User: The target is a YCII-related domain-containing protein from Mucorales: MNALRSIQLLNRYQSRVYSTQGKNLFLVIVHDYKDKDALQRRLNAREKHLERAKQSLHSGVIQSGGPLLDSHEGGKMVGSALVVQASSEAEVHQLIKDDPYIEGKVWEKWEIYPYKLALKADKA

The starting binder is a nanobody: QVQLVESGGGLVQPGGSLRLSCAASGSISSFFEVGWYRQAPGEQRESVASMMRSGYTVYADSVKGRFTISRDNAKNTVALQMNSLKPEDTAVYYCHASSLSDSGFDDYWGQGTQVTVSS

Backbone model:
Amino acid sequence: MNALRSIQLLNRYQSRVYSTQGKNLFLVIVHDYKDKDALQRRLNAREKHLERAKQSLHSGVIQSGGPLLDSHEGGKMVGSALVVQASSEAEVHQLIKDDPYIEGKVWEKWEIYPYKLALKADKA
Amino acid sequence: QVQLVESGGGLVQPGGSLRLSCAASGSISSFFEVGWYRQAPGEQRESVASMMRSGYTVYADSVKGRFTISRDNAKNTVALQMNSLKPEDTAVYYCHASSLSDSGFDDYWGQGTQVTVSS
Repeated sequence: MNALRSIQLLNRYQSRVYSTQGKNLFLVIVHDYKDKDALQRRLNAREKHLERAKQSLHSGVIQSGGPLLDSHEGGKMVGSALVVQASSEAEVHQLIKDDPYIEGKVWEKWEIYPYKLALKADKA
Repeated sequence: QVQLVESGGGLVQPGGSLRLSCAASGSISSFFEVGWYRQAPGEQRESVASMMRSGYTVYADSVKGRFTISRDNAKNTVALQMNSLKPEDTAVYYCHASSLSDSGFDDYWGQGTQVTVSS
């Protein structure tokens, strides 16, 4: 393994983790494209998205997340909600833009809100 | 119906080793993620090690360098090699697998195997 490759991997990992030093939380609401093929594109990209999400959960970049549904009964996935730890809103934008759901034309637009977790249930 | 059965737990002295094994009744290569959790008395269940279908592995910080997860798709088994065991590793260890559902995950759990690290 040459030293240049090791340095590049370390830099990529730090960039993909998107700094957790600031302890700032953001609530992100993401809306999928609304054309009739959007759900299929989401399903096509879903495994890559969830793999990245799991890595981000372990690094602490994502604190929680899940799909938005258009209903609880037989509901289709129409978006995502994420709680993200980042040093700035700009880093949150970059985290979203790097997601497989952007490349796969699943996520269309998003809203970012400064956030604090004031209450958390003790039981799931 | 998926069943997961753990084996290999027991009593071991600090610094010792154990190898846990988990046998799946179905094909483990079809799961999104397989892995191991543990739960000590009075504690919440915590992830110890996991492996995604791609082979990407994640370890809890407390076990990195001491524990190794592996899987054998032909035998439908997932293993956890535990070296340099410490008393704080004492817990019930659970095999876990997940598959993708319509909008989330389906989770499957074994019944657990006790690991006790004691002088």

Where do they meet?

Advisor: On a helical stretch of the target, bearing Arg46, Glu47, Leu50, Glu51, Lys54, Gln55 and His58, and at a loop holding Met77. All three of the binder's CDR loops take part. Numbering is sequential along each chain, not by an antibody scheme. All structures and outcomes here are computed, not measured.

User: Does M52F strengthen the binder's hold?

Advisor: Yes, predicted binding is stronger. In CDR2, Met52 lies against target Glu51 and Lys54; Phe52 also reaches Gln55, its broad ring probably covering more of the helix. Binder Glu33 and Ser50 gain hydrogen bonds to target His58, though binder Phe32 loses Lys54. This variant becomes the parent.

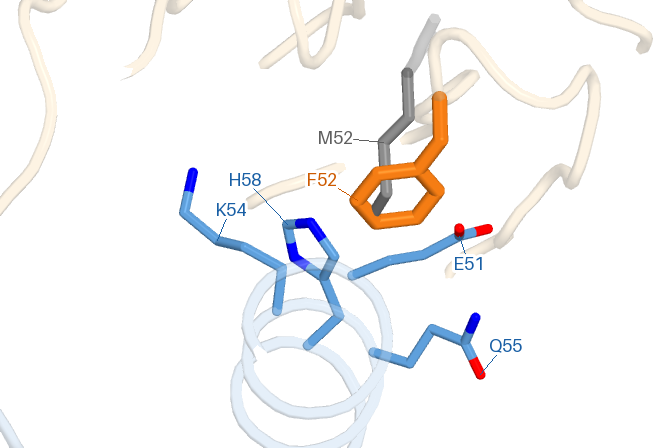
M52F, old side chain gray and new orange, with target Glu51, Lys54, Gln55 and His58 in blue. These views use one predicted model apiece and draw its polar contacts as dashes; the discussion ignores those that don't recur across predictions.

User: Could Y56S with D102Y boost affinity?

Advisor: Yes, the predictions show a boost. In CDR2, Ser56 trades tyrosine's contact with target Gln55 for a hydrogen bond to Glu51. In CDR3, Asp102 only grazes target Arg46 and Met77, whereas Tyr102 bonds to Arg46 through its backbone, rests on Met77 and hydrogen-bonds to that residue's backbone. Binder Leu100 also meets target Glu47. Either mutation could be responsible, and both carry forward.

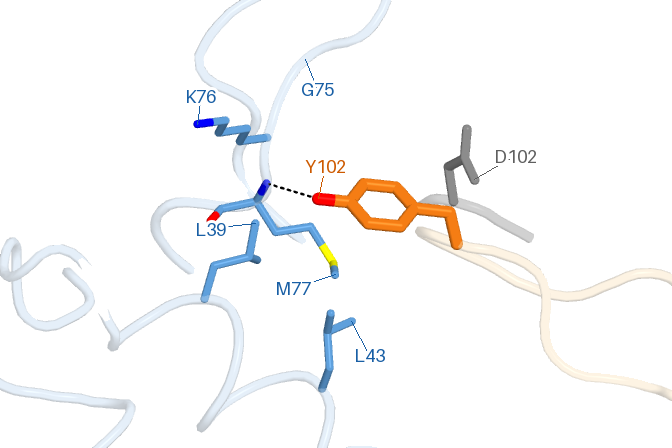
D102Y near target Leu39, Leu43, Gly75, Lys76 and Met77.

User: Do R53Q and S56M make the binder stickier?

Advisor: No, far less sticky in the model. CDR2's Arg53 forms a salt bridge with target Glu47, which neutral Gln53 hardly reaches. Met56 lies against target Glu51 and Gln55 but gives up serine's hydrogen bond. This acidic patch plausibly prefers positive or hydrogen-bonding partners.

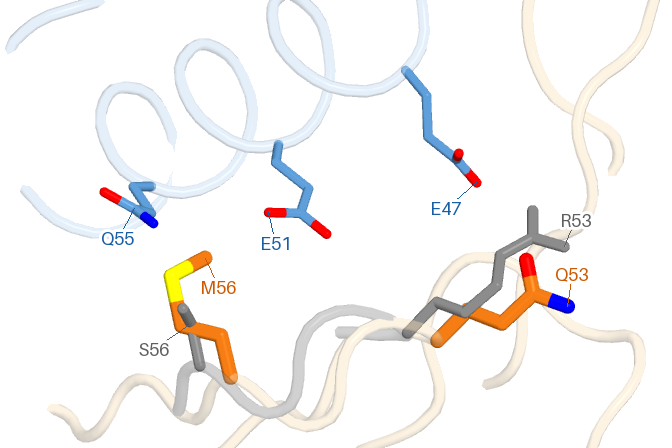
S56M and R53Q with target Glu47, Glu51 and Gln55.

User: Is binding impaired by F32Y with F52H?

Advisor: Yes, predicted binding is severely impaired. In the parent, CDR1's Phe32 covers target Glu47, Leu50 and Glu51, beside Phe52. Both replacements are more polar and may be costlier to bury, but the variant cannot be placed reliably, so its contacts are unknown.

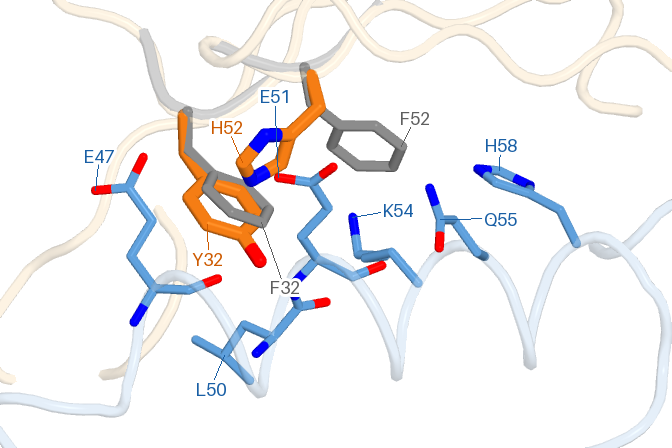
F32Y and F52H laid onto the parent's pose, by target Glu47, Leu50, Glu51, Lys54, Gln55 and His58.

User: Do S54R and L100K strengthen the hold?

Advisor: No, computed binding is much weaker, with no dependable placement. In the parent, CDR2's Ser54 hydrogen-bonds to target Glu51 and CDR3's Leu100 leans on Glu47. Positive charges might seem to suit those glutamates, but these long side chains may not fit.

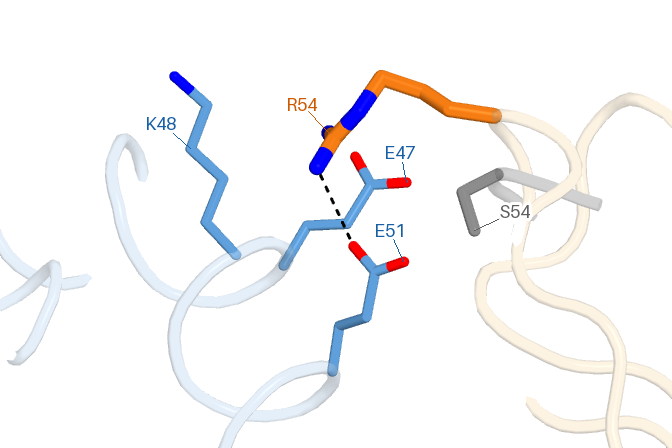
S54R near target Glu47, Lys48 and Glu51.

User: Could S50H with S54G boost affinity?

Advisor: No, predicted affinity falls sharply, and the binder docks differently. CDR2's Ser50 sits just within reach of target His58, whereas His50 meets Leu43. Gly54 cannot make serine's side-chain bond to target Glu51 and instead bonds backbone to backbone with Glu73. Losing that serine may help unseat the binder.

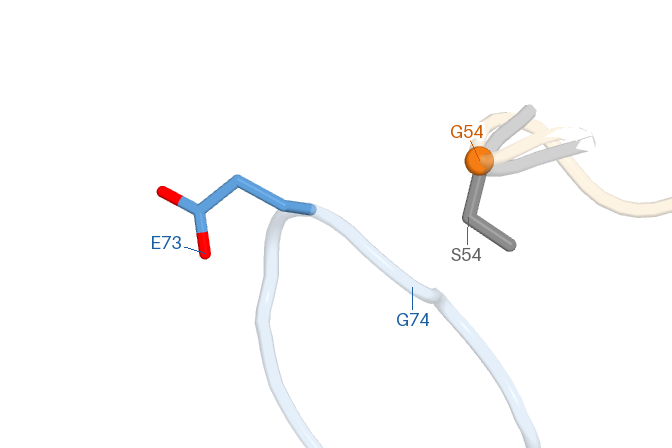
S54G near target Glu73 and Gly74, with the parent laid onto the new pose.

User: Do F52I and S101T make it stickier?

Advisor: No, it is predicted to be much less sticky. Ile52 keeps target Glu51 and Gln55 but loses Lys54, although binder Phe32 and Glu33 now lean on that lysine. In CDR3, Thr101 keeps serine's backbone bond to target Arg46. The missing ring is the likelier cause, though it is not isolated.

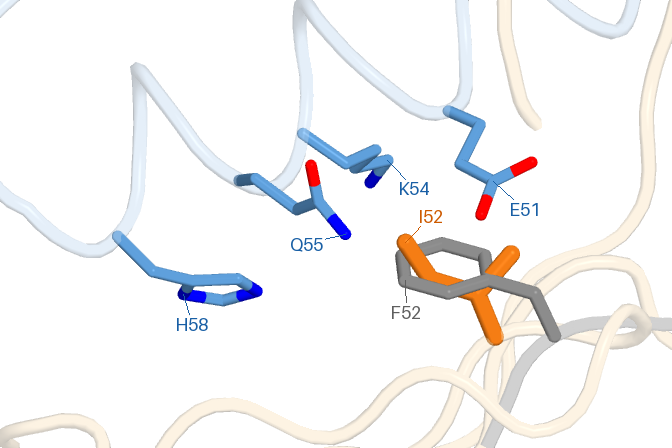
F52I with target Glu51, Lys54, Gln55 and His58.

User: Is binding impaired by S101D with F105W?

Advisor: Yes, modelled binding is impaired. Asp101 retains the backbone bond to target Arg46, and CDR3's Trp105 covers Leu50 and Lys54 as phenylalanine does. Binder Asp107 gains a salt bridge to Lys54, while Tyr102 loses its bond to the target's Met77 backbone. These modest shifts do not clearly explain the decline.

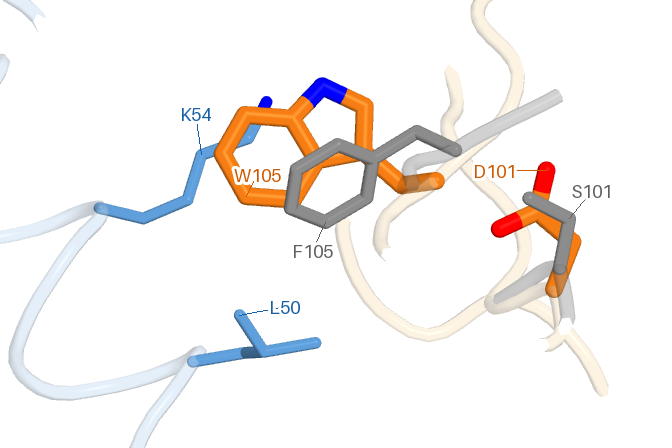
F105W and S101D with target Leu50 and Lys54.

User: Do F32W and Y102P strengthen the hold?

Advisor: No, the predicted hold is far weaker. Trp32 keeps phenylalanine's contacts and adds target Lys54, but Pro102 only brushes Arg46 and Met77, losing tyrosine's hydrogen bonds. Binder Glu33 also lets go of target His58. Proline restricts the backbone and may distort CDR3, though the tryptophan could contribute.

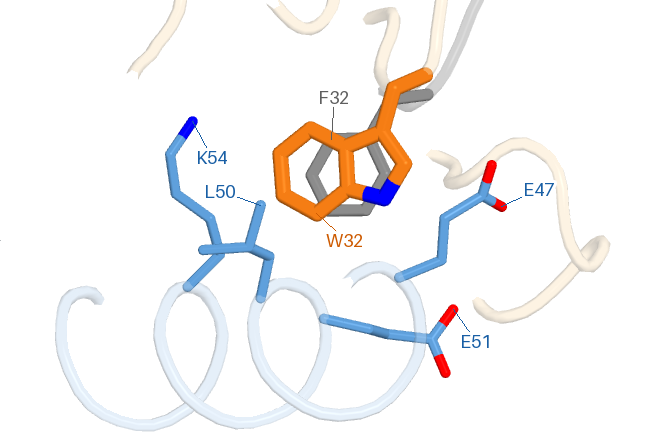
F32W with target Glu47, Leu50, Glu51 and Lys54.

User: Could L100K with Y102I boost affinity?

Advisor: No, expected affinity drops steeply, and no trustworthy arrangement emerges. The variant removes both the leucine against target Glu47 and the ring against Met77. Both variants containing Lys100 behave this way, which casts suspicion on it, but neither tests it alone.

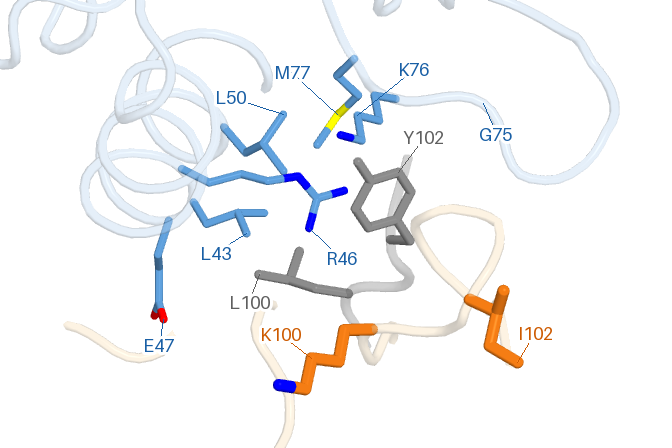
Y102I and L100K laid onto the parent's pose, by target Leu43, Arg46, Glu47, Leu50, Gly75, Lys76 and Met77.

User: Do S54D and G104S make it stickier?

Advisor: No, much less sticky by prediction, and the docking is uncertain. Asp54 would put a negative charge where serine bonds to target Glu51. CDR3's Gly104 bonds to target Arg46 through its backbone, possibly in a shape that a side chain would hinder.

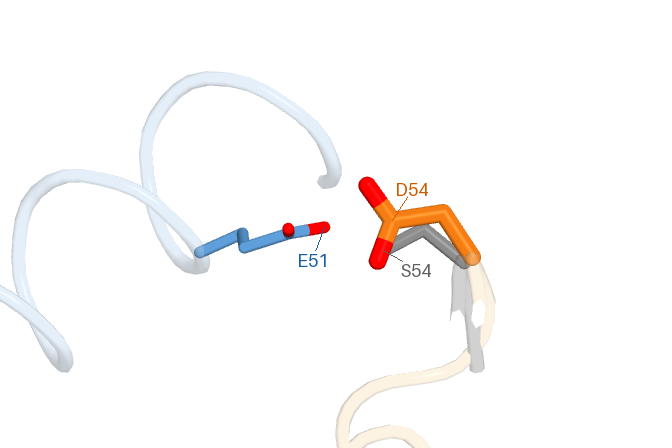
S54D laid onto the parent's pose, beside target Glu51.

User: Is binding impaired by S50H with Y102H?

Advisor: No, predicted binding is preserved. Here His50 rests against target His58 and hydrogen-bonds to it. His102 exchanges tyrosine's contacts with target Arg46 and Met77 for a bond to the Gly75 backbone, and binder Leu100 loses Glu47. Gains and losses may cancel, and the parent stays. Evidently His50 need not displace the binder.

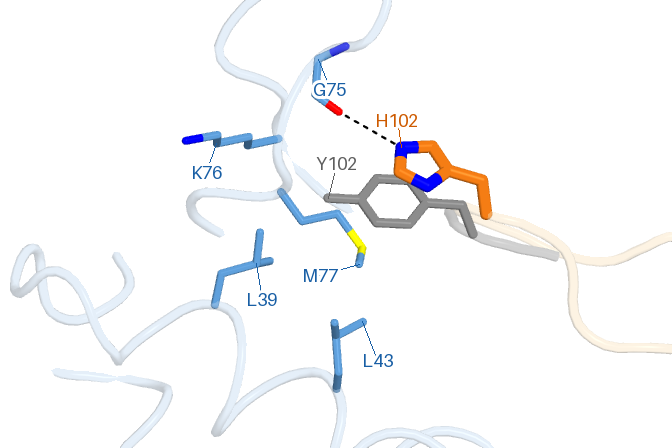
Y102H near target Leu39, Leu43, Gly75, Lys76 and Met77.

User: Do R53K and S56N strengthen the hold?

Advisor: No, computed binding stays roughly where it is. Asn56 maintains serine's hydrogen bond to target Glu51. Lys53 loses the salt bridge and scarcely meets target Glu47, so that bridge looks dispensable, perhaps provided a positive charge remains nearby. The parent is unchanged.

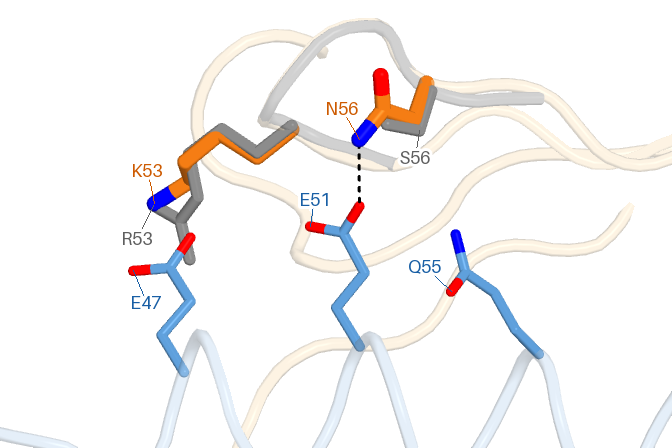
S56N and R53K with target Glu47, Glu51 and Gln55.

User: Could I28V with S103Y boost affinity?

Advisor: Yes, predicted affinity rises. CDR3's Ser103 touches only target Met77, while Tyr103 spreads across Pro67, Leu69, Gly75 and Met77 and hydrogen-bonds to the Gly75 backbone. Binder Tyr102 loses its bond to Met77, and Ser50 regains one to target His58. Neither residue at CDR1 position 28 makes steady contact, so the ring covering this largely nonpolar patch is the probable cause, though not tested alone. Both mutations enter the parent.

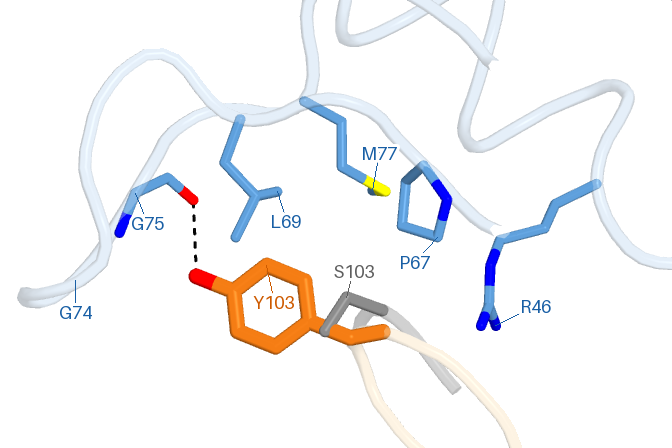
S103Y with target Arg46, Pro67, Leu69, Gly74, Gly75 and Met77.

User: Does F105D make it stickier?

Advisor: No, far less sticky in the model. Asp105 gains a salt bridge with target Arg46 but abandons phenylalanine's contacts with Leu50 and Lys54. Binder Ser47 and Ser50 lose their bonds to target His58, and Tyr102 its bond to Arg46. This single mutation suggests that an ion pair cannot replace nonpolar cover here.

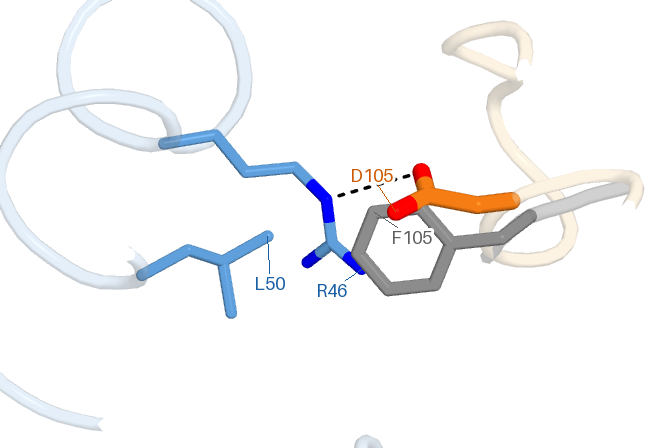
F105D with target Arg46 and Leu50, the parent laid onto the new pose.

User: Is binding impaired by S54D with Y103T?

Advisor: Yes, heavily impaired in the predictions. Asp54 replaces serine's hydrogen bond with a like charge close to target Glu51. The smaller Thr103 retains target Pro67 and Leu69 but loses Gly75 and Met77. Repulsion and reduced coverage may both contribute.

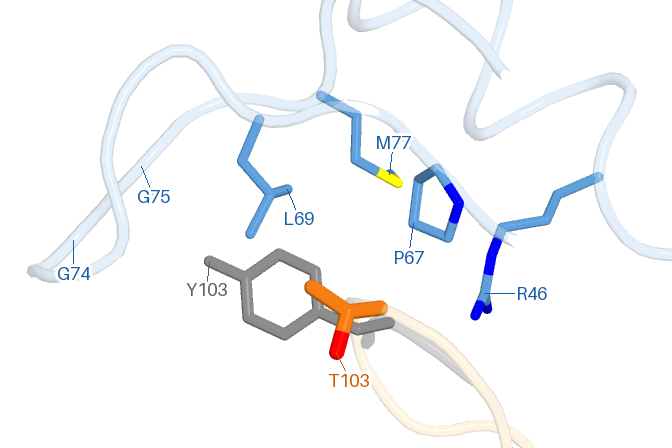
Y103T with target Arg46, Pro67, Leu69, Gly74, Gly75 and Met77.

User: Do R53N and Y102M strengthen the hold?

Advisor: No, modelled binding is much weaker. Asn53 gives up both the positive charge and the bridge to target Glu47. Met102 only skims target Leu39, Arg46 and Met77, without tyrosine's backbone bond to Arg46 or its close fit against Met77. Either loss could matter.

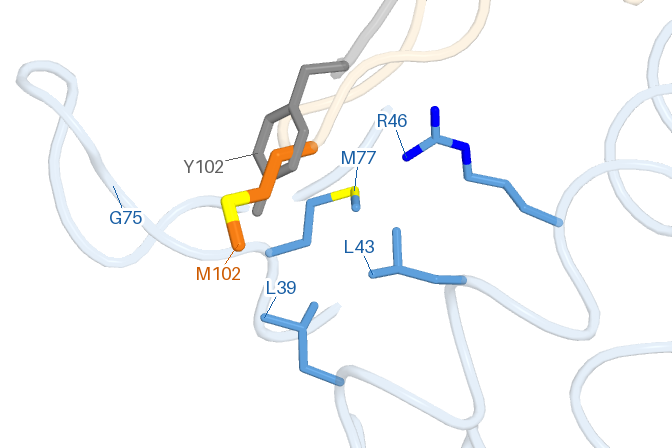
Y102M with target Leu39, Leu43, Arg46, Gly75 and Met77.

User: Could R53K with S101T boost affinity?

Advisor: No, predicted affinity stays level, so the parent stands. Lys53 again makes only faint contact with target Glu47, and Thr101 preserves the backbone bond to Arg46. Threonine's tolerance here points further toward F52I as the trouble in their earlier pairing.

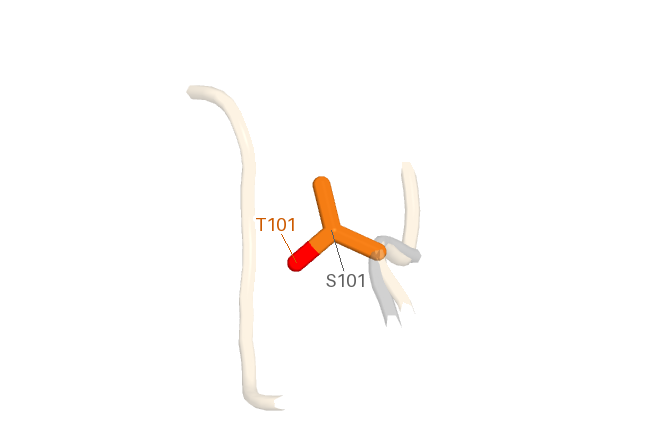
S101T, with no target residue close enough to be drawn.

User: Which design comes out best overall?

Advisor: The one carrying I28V, M52F, Y56S, D102Y and S103Y. It is predicted to bind far better than the start, with a confidently modelled interface: QVQLVESGGGLVQPGGSLRLSCAASGSVSSFFEVGWYRQAPGEQRESVASMFRSGSTVYADSVKGRFTISRDNAKNTVALQMNSLKPEDTAVYYCHASSLSYYGFDDYWGQGTQVTVSS

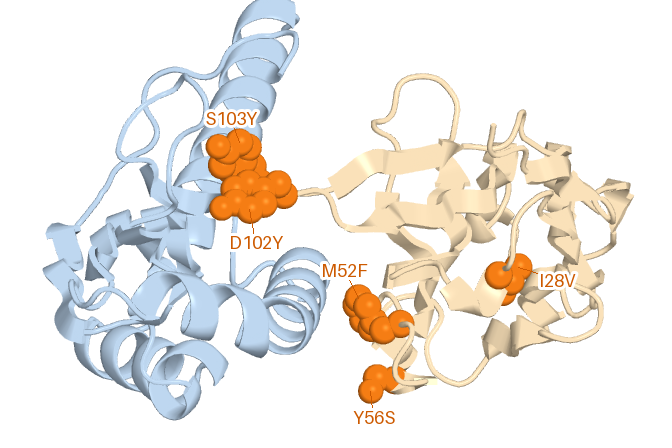
The final complex, target pale blue and binder pale orange, with side chains that differ from the start as orange spheres.

User: What does this target want from a binder?

Advisor: The predictions favor aromatic cover with well-placed hydrogen bonds. Binder Phe32, Phe52 and Phe105 cover the target helix around Leu50, Glu51 and Lys54, while Tyr102 and Tyr103 engage Met77 and the neighboring nonpolar patch. Single mutations support Phe52 and Phe105; other preferences are inferred from pairs.

Facing target Glu47 and Glu51, the predictions favor a positive residue at binder position 53, leucine at 100, serine at 54, and serine or asparagine at 56. Target Arg46 is held by the binder's backbone at 101, 102 and 104, with serine or threonine suiting 101. Binder Glu33 pairs with target Lys54 and joins framework Ser47 and CDR2's Ser50 in bonding to His58.

The predictions argue against aspartate at binder positions 54 or 105, lysine at 100, a neutral residue at 53, and non-aromatic replacements at 52, 102 or 103. A new salt bridge or a larger ring does not by itself ensure better predicted binding.